Side-chain replacements in a minibinder against a YCII-related domain-containing protein

The target was a YCII-related domain-containing protein from the Terrabacteria group.

Target sequence: MRYLVSVIDDKSNPGSTDRQPAISAFNERLIAEGYWVFAGGLADTDTATVIDNRGEQAVFSDGPFVESKEYLAGVWVWEAPDLDVALKLAAEASKVCDRKIEVRPFQ

Starting binder sequence: GGSPAQQALFANALKTLGMYIRVYKKRPDKIDELVRLWDKQLETYRGLGLSDEKIAELQRRFDARLAELRAANQ

Backbone model:
Amino acid sequence: MRYLVSVIDDKSNPGSTDRQPAISAFNERLIAEGYWVFAGGLADTDTATVIDNRGEQAVFSDGPFVESKEYLAGVWVWEAPDLDVALKLAAEASKVCDRKIEVRPFQ
Amino acid sequence: GGSPAQQALFANALKTLGMYIRVYKKRPDKIDELVRLWDKQLETYRGLGLSDEKIAELQRRFDARLAELRAANQ
Repeated sequence: MRYLVSVIDDKSNPGSTDRQPAISAFNERLIAEGYWVFAGGLADTDTATVIDNRGEQAVFSDGPFVESKEYLAGVWVWEAPDLDVALKLAAEASKVCDRKIEVRPFQ
Repeated sequence: GGSPAQQALFANALKTLGMYIRVYKKRPDKIDELVRLWDKQLETYRGLGLSDEKIAELQRRFDARLAELRAANQ
């Protein structure tokens, strides 16, 4: 089963420590153990564009679809046997990233 | 070349290639597994819309890294 695993950051309390060495080691472990499908860091929310073309004209708006102090800093896709395994890995990921992690199953 | 979306996906794929090589540098007895996993990973990038040109370039780079890895394990 696949899971979207989102790394959540906070504009009012951003991480201050360089976490890249620990994140790289965690990714390599995920690959070695067969969980890693995809990962990508996201650019700042000010680079986002919202497009709404459900009406008669397309509306293009700068910024994220919702203003929030919390935002996605990056995402993973994991393949895991069940949610319990995904949640145990996500608890480790939260410590490694020093950030909140959201786990959401794909359908 | 390519679009910004193609370039971003390709850059991500190059980072992923590096991670696979680093993992399997520590596992010289598992090189056949690396080859199978990378083939599966290329199908993932194709499904995400990476162009055939970029897929072929990833394959060339993987082959070069694989040859270096095999030579180091002589």

All structures and outcomes below are computed predictions, and none was confirmed by experiment.

1. With Asn12→Gly and Met19→Phe applied in the binder's first helix, predicted binding was reduced. Neither the starting design nor this variant could be placed reliably on the target, so no contacts explained the difference. The effects of the two replacements could not be separated, and neither was kept.

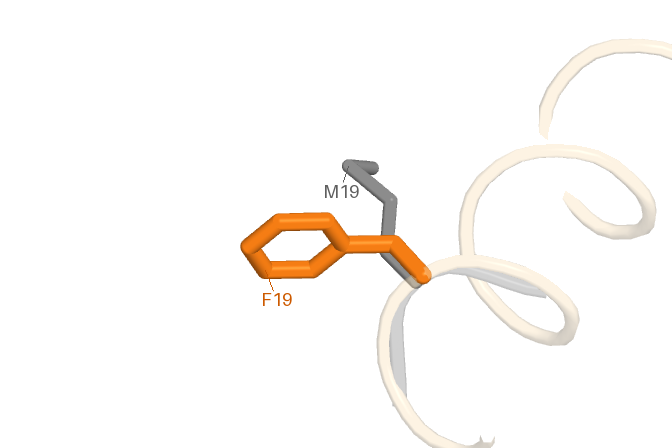
Met19→Phe is shown with the old binder laid onto the new pose and no target residue near enough to draw; close-ups show the old side chain in gray, the new one in orange and target residues in blue. Dashes in these pictures mark polar contacts in a single prediction; the text goes by what most predictions agree on, which may be fewer bonds.

2. The form carrying Met19→Leu in the first helix and Arg65→Lys in the third was predicted to perform better than the starting design. The binder now adopted a defined pose, with Leu19 resting against target Asn27, Ile31 and Trp36, while Lys65 made no lasting contact. Leucine plausibly suited this largely nonpolar patch, although the pairing prevented crediting either replacement alone. Both were carried forward.

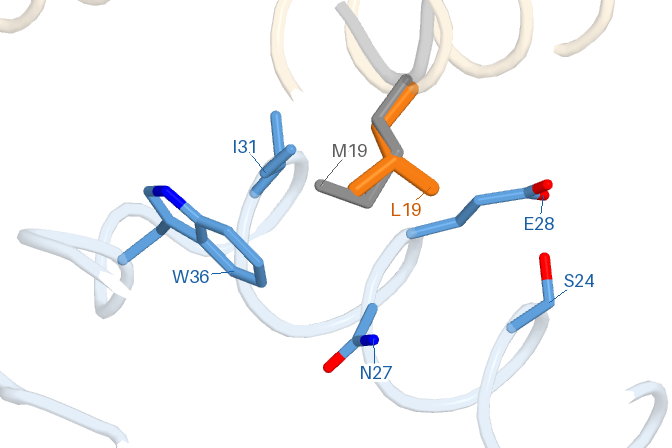
Met19→Leu is shown with target Ser24, Asn27, Glu28, Ile31 and Trp36.

3. The Tyr24→Leu variant performed far better in the prediction than the best design so far. Neither side chain at this first-helix position touched the target consistently, so direct contacts did not explain the gain. Leucine favors helices and may have steadied the binder's own fold. The replacement was retained.

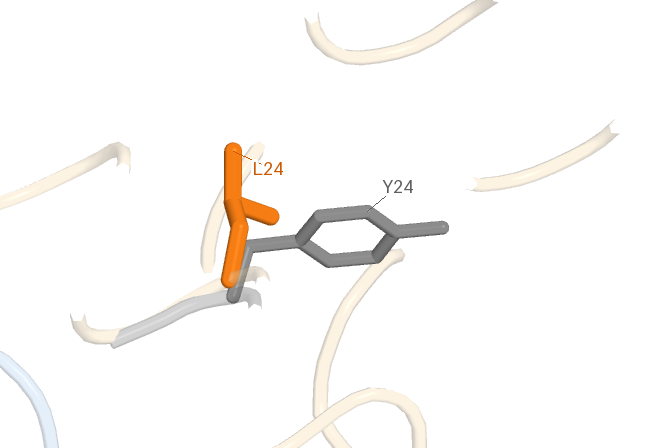
Tyr24→Leu is shown with no target residue near enough to draw.

4. The binder with Tyr20→Trp and Gln41→Trp was predicted to fall far short of the best design so far. Tyr20, in the first helix, had lain against target Ile31, and Gln41, in the second, had hydrogen-bonded to target Trp36 and the backbone of Val37. The variant had no reliable pose. Either bulky ring might have crowded the interface, and tryptophan lacks glutamine's amide. Both replacements were dropped.

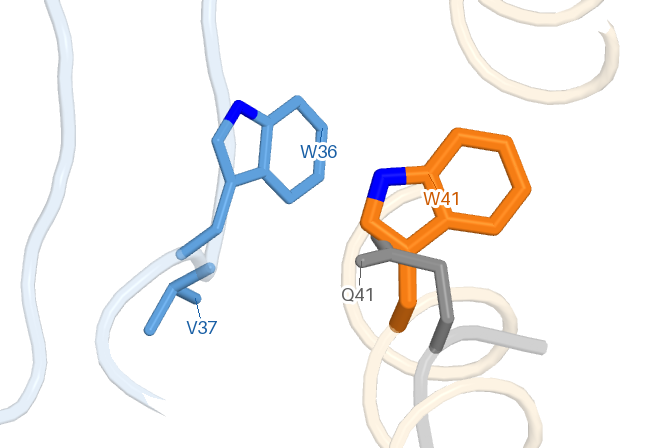
Gln41→Trp is shown with target Trp36 and Val37.

5. Leu37→Ile counted as a large loss for predicted binding. Leu37, in the binder's second helix, had sat against target Gly34, whereas isoleucine only grazed target Ile31. Glycine has no side chain, so a partner must reach in to cover its backbone. Isoleucine branches closer to the main chain than leucine and probably had the wrong shape to do so. Leu37 was kept.

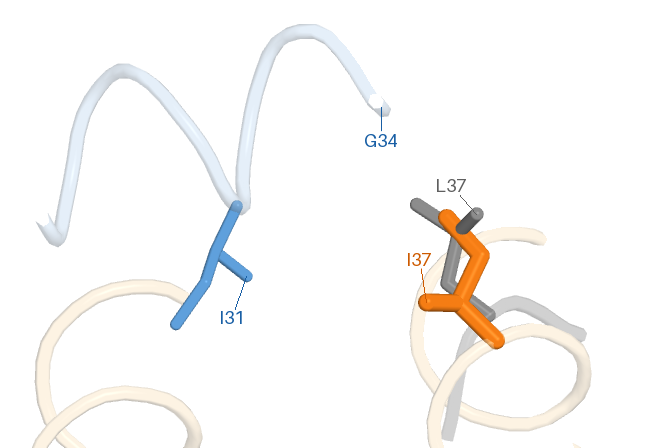
Leu37→Ile is shown with target Ile31 and Gly34.

6. With Thr16→Tyr applied, predicted binding was greatly reduced. Thr16, in the binder's first helix, had fitted against target Trp36, and with tyrosine no dependable pose was found. The space beside Trp36 probably admitted a small side chain but not a long aromatic one. Thr16 stayed.

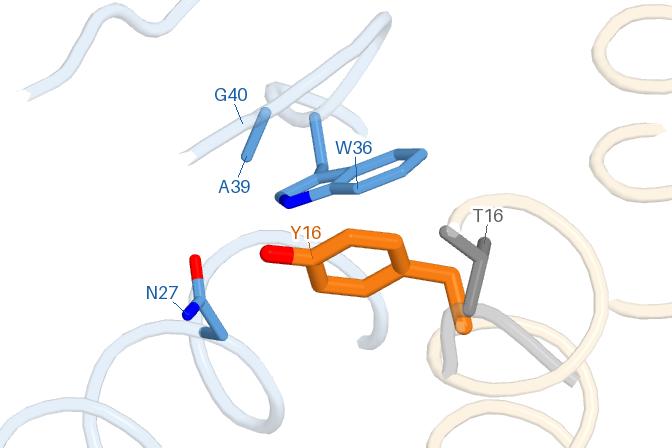
Thr16→Tyr is shown with target Asn27, Trp36, Ala39 and Gly40.

7. The Tyr45→Thr form was predicted to perform worse than the best design so far. Tyr45, in the binder's second helix, had leaned on Phe38 in a target strand, while threonine formed no persistent contact. The shorter side chain apparently could not replace the broad contact that one aromatic ring offers another. The replacement was discarded.

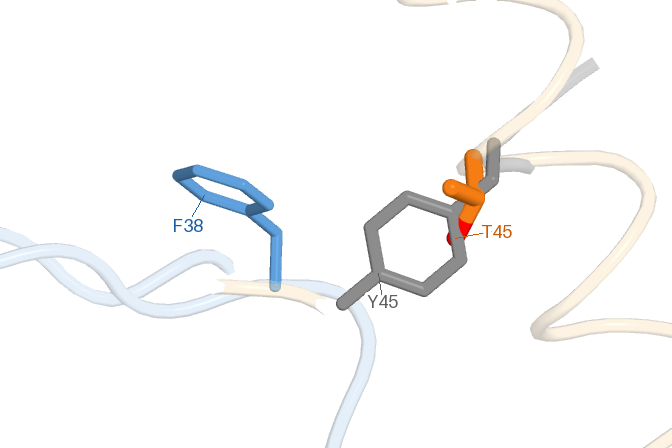
Tyr45→Thr is shown with target Phe38.

8. The variant with Val23→Phe and Lys30→Tyr performed far worse in the prediction than the best design so far. Val23, in the first helix, had nestled among target Glu28, Ile31 and Ala32, and Lys30, in the following loop, had hydrogen-bonded to the Ala32 backbone. The variant could not be positioned with confidence. Phenylalanine may have overfilled the site occupied by valine, but tyrosine could also have contributed. Neither was kept.

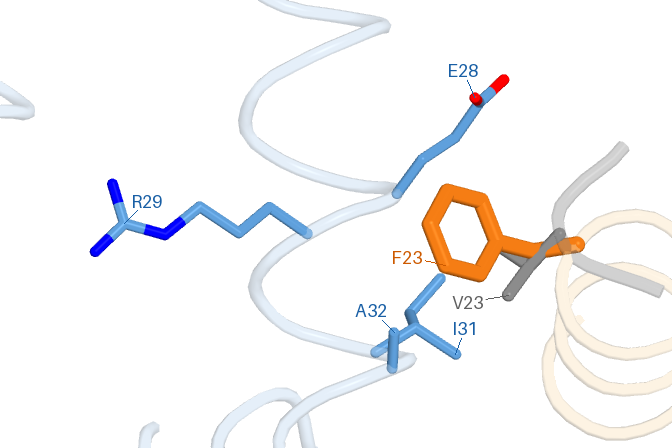
Val23→Phe is shown with target Glu28, Arg29, Ile31 and Ala32.

9. The binder with Lys30→Ser roughly matched the best design so far in predicted binding. Serine gave up the hydrogen bond to the backbone of target Ala32 and made no stable contact of its own, but binder Arg27 came to rest against Ala32. The bond from this loop therefore seemed dispensable, perhaps because Arg27 compensated. With no clear gain, Lys30 was retained.

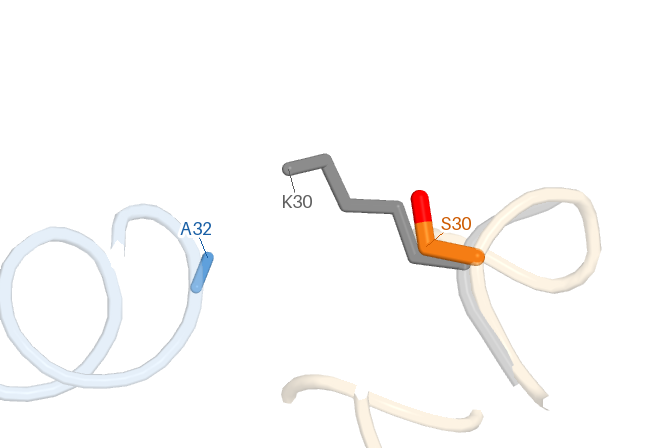
Lys30→Ser is shown with target Ala32.

10. Leu9→Met with Asn12→Phe, both in the first helix, amounted to a large loss for predicted binding. Position 9 had no regular target contact with either residue. Asn12 had touched target Phe38 and hydrogen-bonded to the backbone of Ala39, and phenylalanine preserved only the Phe38 contact. Elsewhere, binder Lys30 lost its bond to the Ala32 backbone, Gln41 its bond to Trp36, and Tyr45 its contact with Phe38. A ring in place of the small amide may have shifted the interface, though Met9 could not be excluded as a cause. Both were rejected.

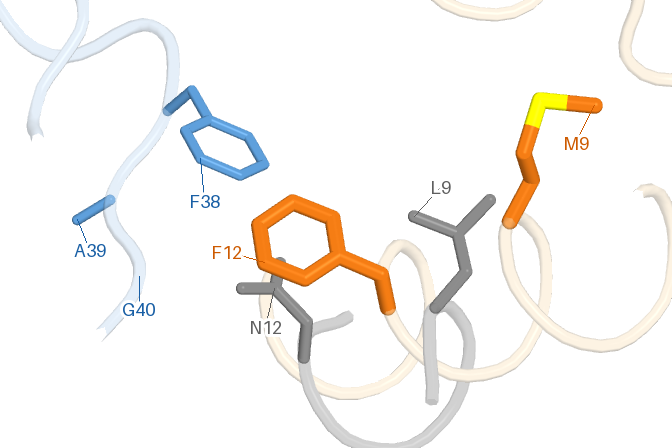
Asn12→Phe and Leu9→Met are shown with target Phe38, Ala39 and Gly40.

11. With Leu34→Gly applied in the second helix, predicted binding fell sharply. Leu34 had only brushed target Ile31, yet the variant lacked a reliable pose. So light a contact hardly explained the loss. Glycine destabilizes helices and removes nonpolar bulk, so the binder's own structure may have suffered. Leu34 was kept.

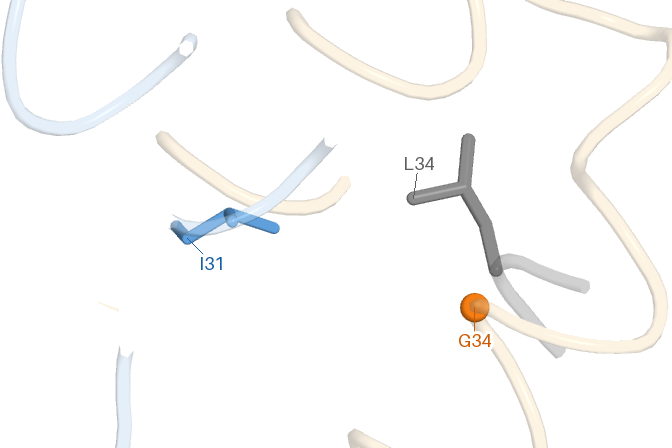
Leu34→Gly is shown with target Ile31.

12. The Leu48→Gln form was predicted to perform far worse than the best design so far. Leu48, in the second helix, had joined binder Tyr45 against target Phe38, and with glutamine the pose became uncertain. A polar amide of similar size was probably a poor cover for the phenyl ring, which suggested that nonpolar character mattered here. The replacement was not adopted.

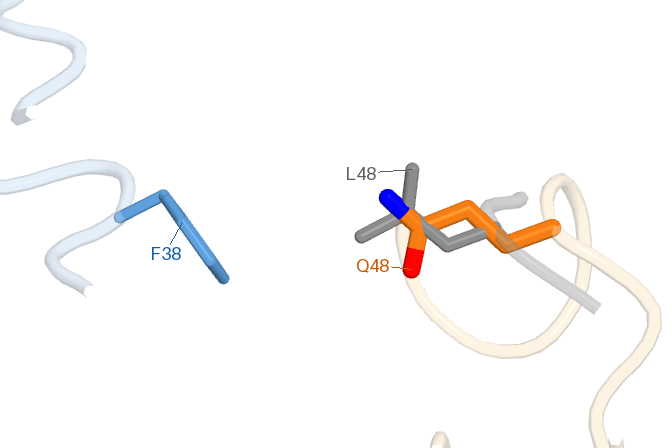
Leu48→Gln is shown with target Phe38.

13. The Gln41→Ile variant performed far worse in the prediction than the best design so far. Isoleucine lay against target Val37, and binder Leu34 settled more firmly on Ile31, but the hydrogen bonds from Gln41 to target Trp36 and the Val37 backbone were gone. The added nonpolar contact apparently did not make up for leaving these polar groups without their partner. Gln41 stayed.

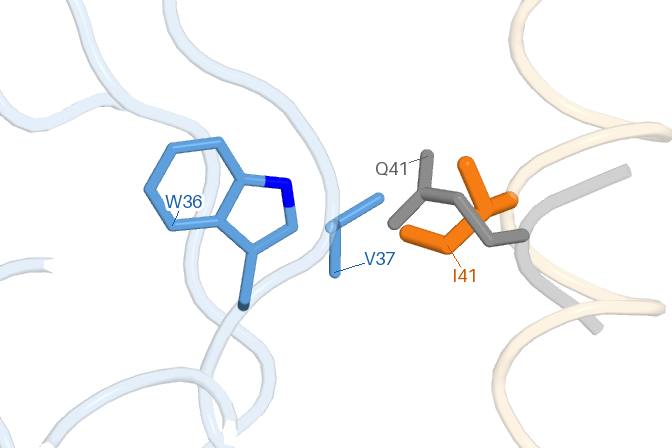
Gln41→Ile is shown with target Trp36 and Val37.

14. The binder with Leu19→Met, which restored the starting residue, was predicted to underperform the best design so far. Methionine met target Asn27, Ile31 and Trp36 just as leucine had, but binder Gln41 now merely touched Trp36 instead of hydrogen-bonding to it. The more flexible methionine may have fitted the patch less precisely. This single replacement supported a role for Leu19 in the gain of variant 2, and leucine was retained.

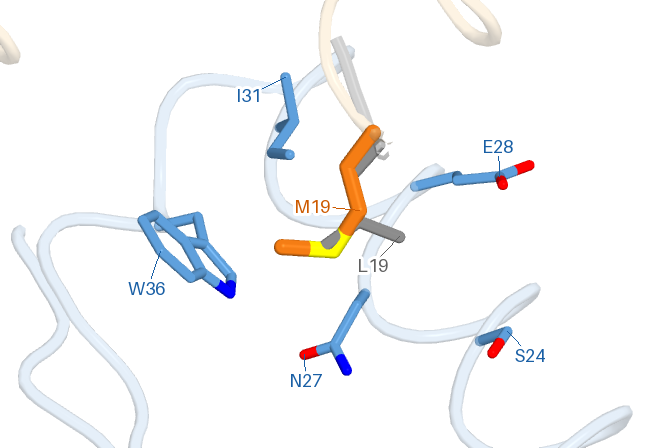
Leu19→Met is shown with target Ser24, Asn27, Glu28, Ile31 and Trp36.

15. Leu37→Phe counted as a gain for predicted binding over the best design so far. Phenylalanine preserved the contact with target Gly34 and extended it to Glu33, while binder Lys30 gained close contact with Ala32. A flat ring can lie over the backbone that glycine leaves exposed. Together with the isoleucine result, this suggested that the position rewarded reach and coverage more than nonpolar character alone. Phe37 was carried forward.

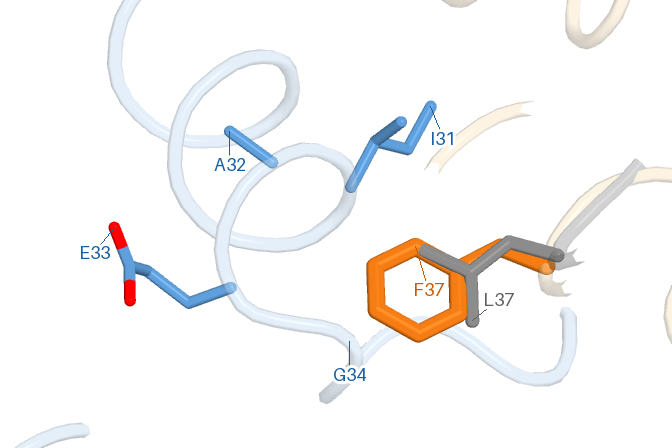
Leu37→Phe is shown with target Ile31, Ala32, Glu33 and Gly34.

16. With Arg22→His applied in the first helix, predicted binding was greatly reduced. Arg22 had hydrogen-bonded to target Ser24 and lain along Glu28, forming a salt bridge with it. Histidine still touched Glu28 and hydrogen-bonded to it, but the salt bridge and the Ser24 bond disappeared. Binder Gln41 also lost its bond to Trp36, and Tyr45 its contact with Phe38. The shorter, mostly uncharged histidine probably could not supply arginine's reach and charge. Arg22 was kept.

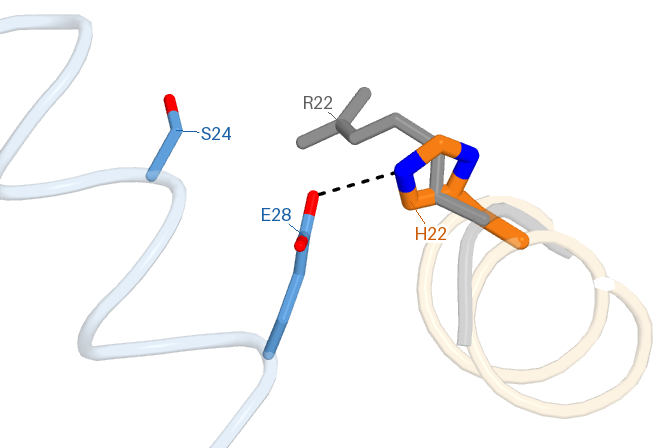
Arg22→His is shown with target Ser24 and Glu28.

17. The form with Val23→Leu and Lys26→Arg, both in the first helix, was predicted to perform far worse than the best design so far. Val23 had fitted against target Glu28, Ile31 and Ala32, and Lys26 had formed a salt bridge with Glu28. No trustworthy pose remained. Arginine preserved the charge, and variant 8 had also lost its pose with a larger residue at position 23, so crowding there was a plausible cause. Neither variant isolated that position, however. Both replacements were dropped.

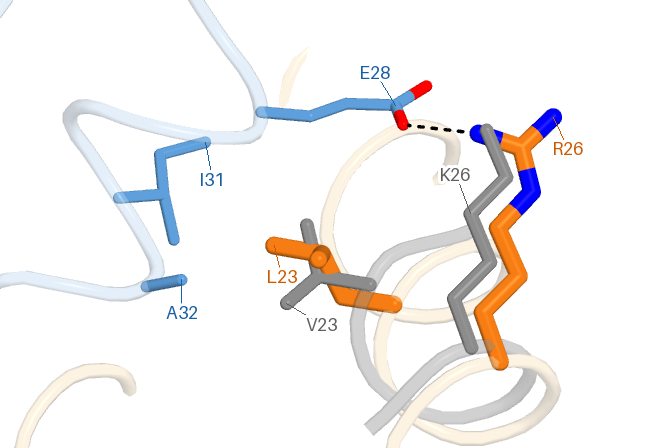
Val23→Leu and Lys26→Arg are shown with target Glu28, Ile31 and Ala32.

18. The Leu19→Phe variant performed worse in the prediction than the best design so far. Phenylalanine kept the contacts with target Asn27, Ile31 and Trp36 and also reached Ser24. The wider contact brought no benefit, possibly because the rigid ring matched this patch less well than leucine did. Leu19 stayed.

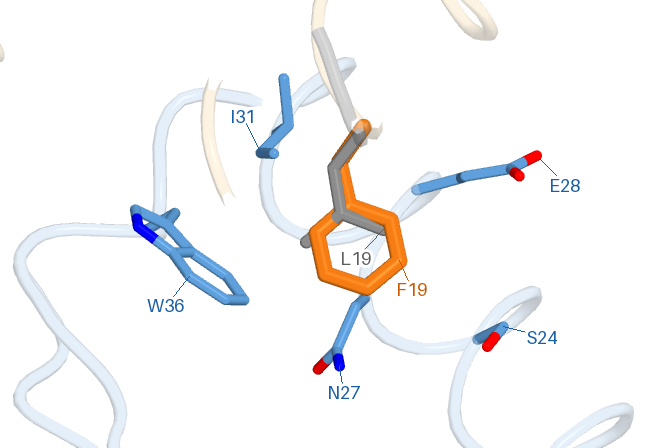
Leu19→Phe is shown with target Ser24, Asn27, Glu28, Ile31 and Trp36.

19. The binder with Leu19→His was predicted to underperform the best design so far. Histidine touched the same target residues, Asn27, Ile31 and Trp36, so the contacts alone did not explain the loss. Its polar ring may have been ill suited to Ile31 and Trp36. Since methionine and phenylalanine had also fallen short, leucine's compact, branched, nonpolar shape seemed the closest fit of those tried, and it was kept.

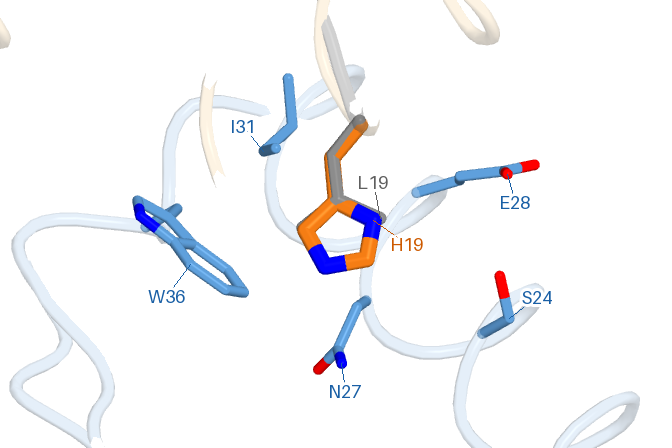
Leu19→His is shown with target Ser24, Asn27, Glu28, Ile31 and Trp36.

The best design overall was variant 15, which carried Met19→Leu, Tyr24→Leu, Leu37→Phe and Arg65→Lys. It was predicted to bind far better than the starting design and, unlike the start, had a confidently modelled interface.

Final binder sequence: GGSPAQQALFANALKTLGLYIRVLKKRPDKIDELVRFWDKQLETYRGLGLSDEKIAELQRRFDAKLAELRAANQ

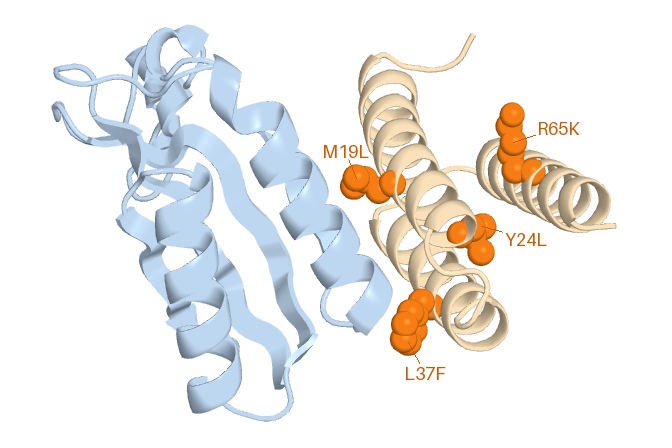
The final complex is shown with the target in pale blue, the binder in pale orange and the side chains that differ from the start as orange spheres.

Taken together, the predictions favored a binder whose first two helices covered the target's Ile31, Trp36 and Phe38 with closely fitting, mostly nonpolar side chains. Around Ile31 and Trp36, these were a small residue at binder position 16, leucine at 19, Tyr20, a compact Val23 and Leu34. Target Phe38 was best served by an aromatic ring at binder position 45 and a nonpolar residue at 48, and target Glu33 and Gly34 by a flat ring at 37. Leucine was also strongly preferred to tyrosine at binder position 24, despite making no steady contact.

The favored polar contacts were specific. Binder Gln41 offered an amide to target Trp36 and the Val37 backbone, and Asn12 bonded to the Ala39 backbone. Arg22 and Lys26 placed positive charge beside target Glu28, with Arg22 also reaching Ser24. The evidence for Asn12, Tyr20, Val23 and Lys26 was less direct, because they were changed only in pairs, while Lys30 could give way to serine with little effect.

The predictions argued against a bulky residue at binder position 16 and possibly 23, glycine at 34, isoleucine at 37, a short side chain at 45 and a polar one at 48. They also disfavored giving up the amide at 41 or the long, charged side chain at 22. Additional contact helped at position 37 but not at 19, so the fit of a side chain appeared to matter more than how much of the target it touched.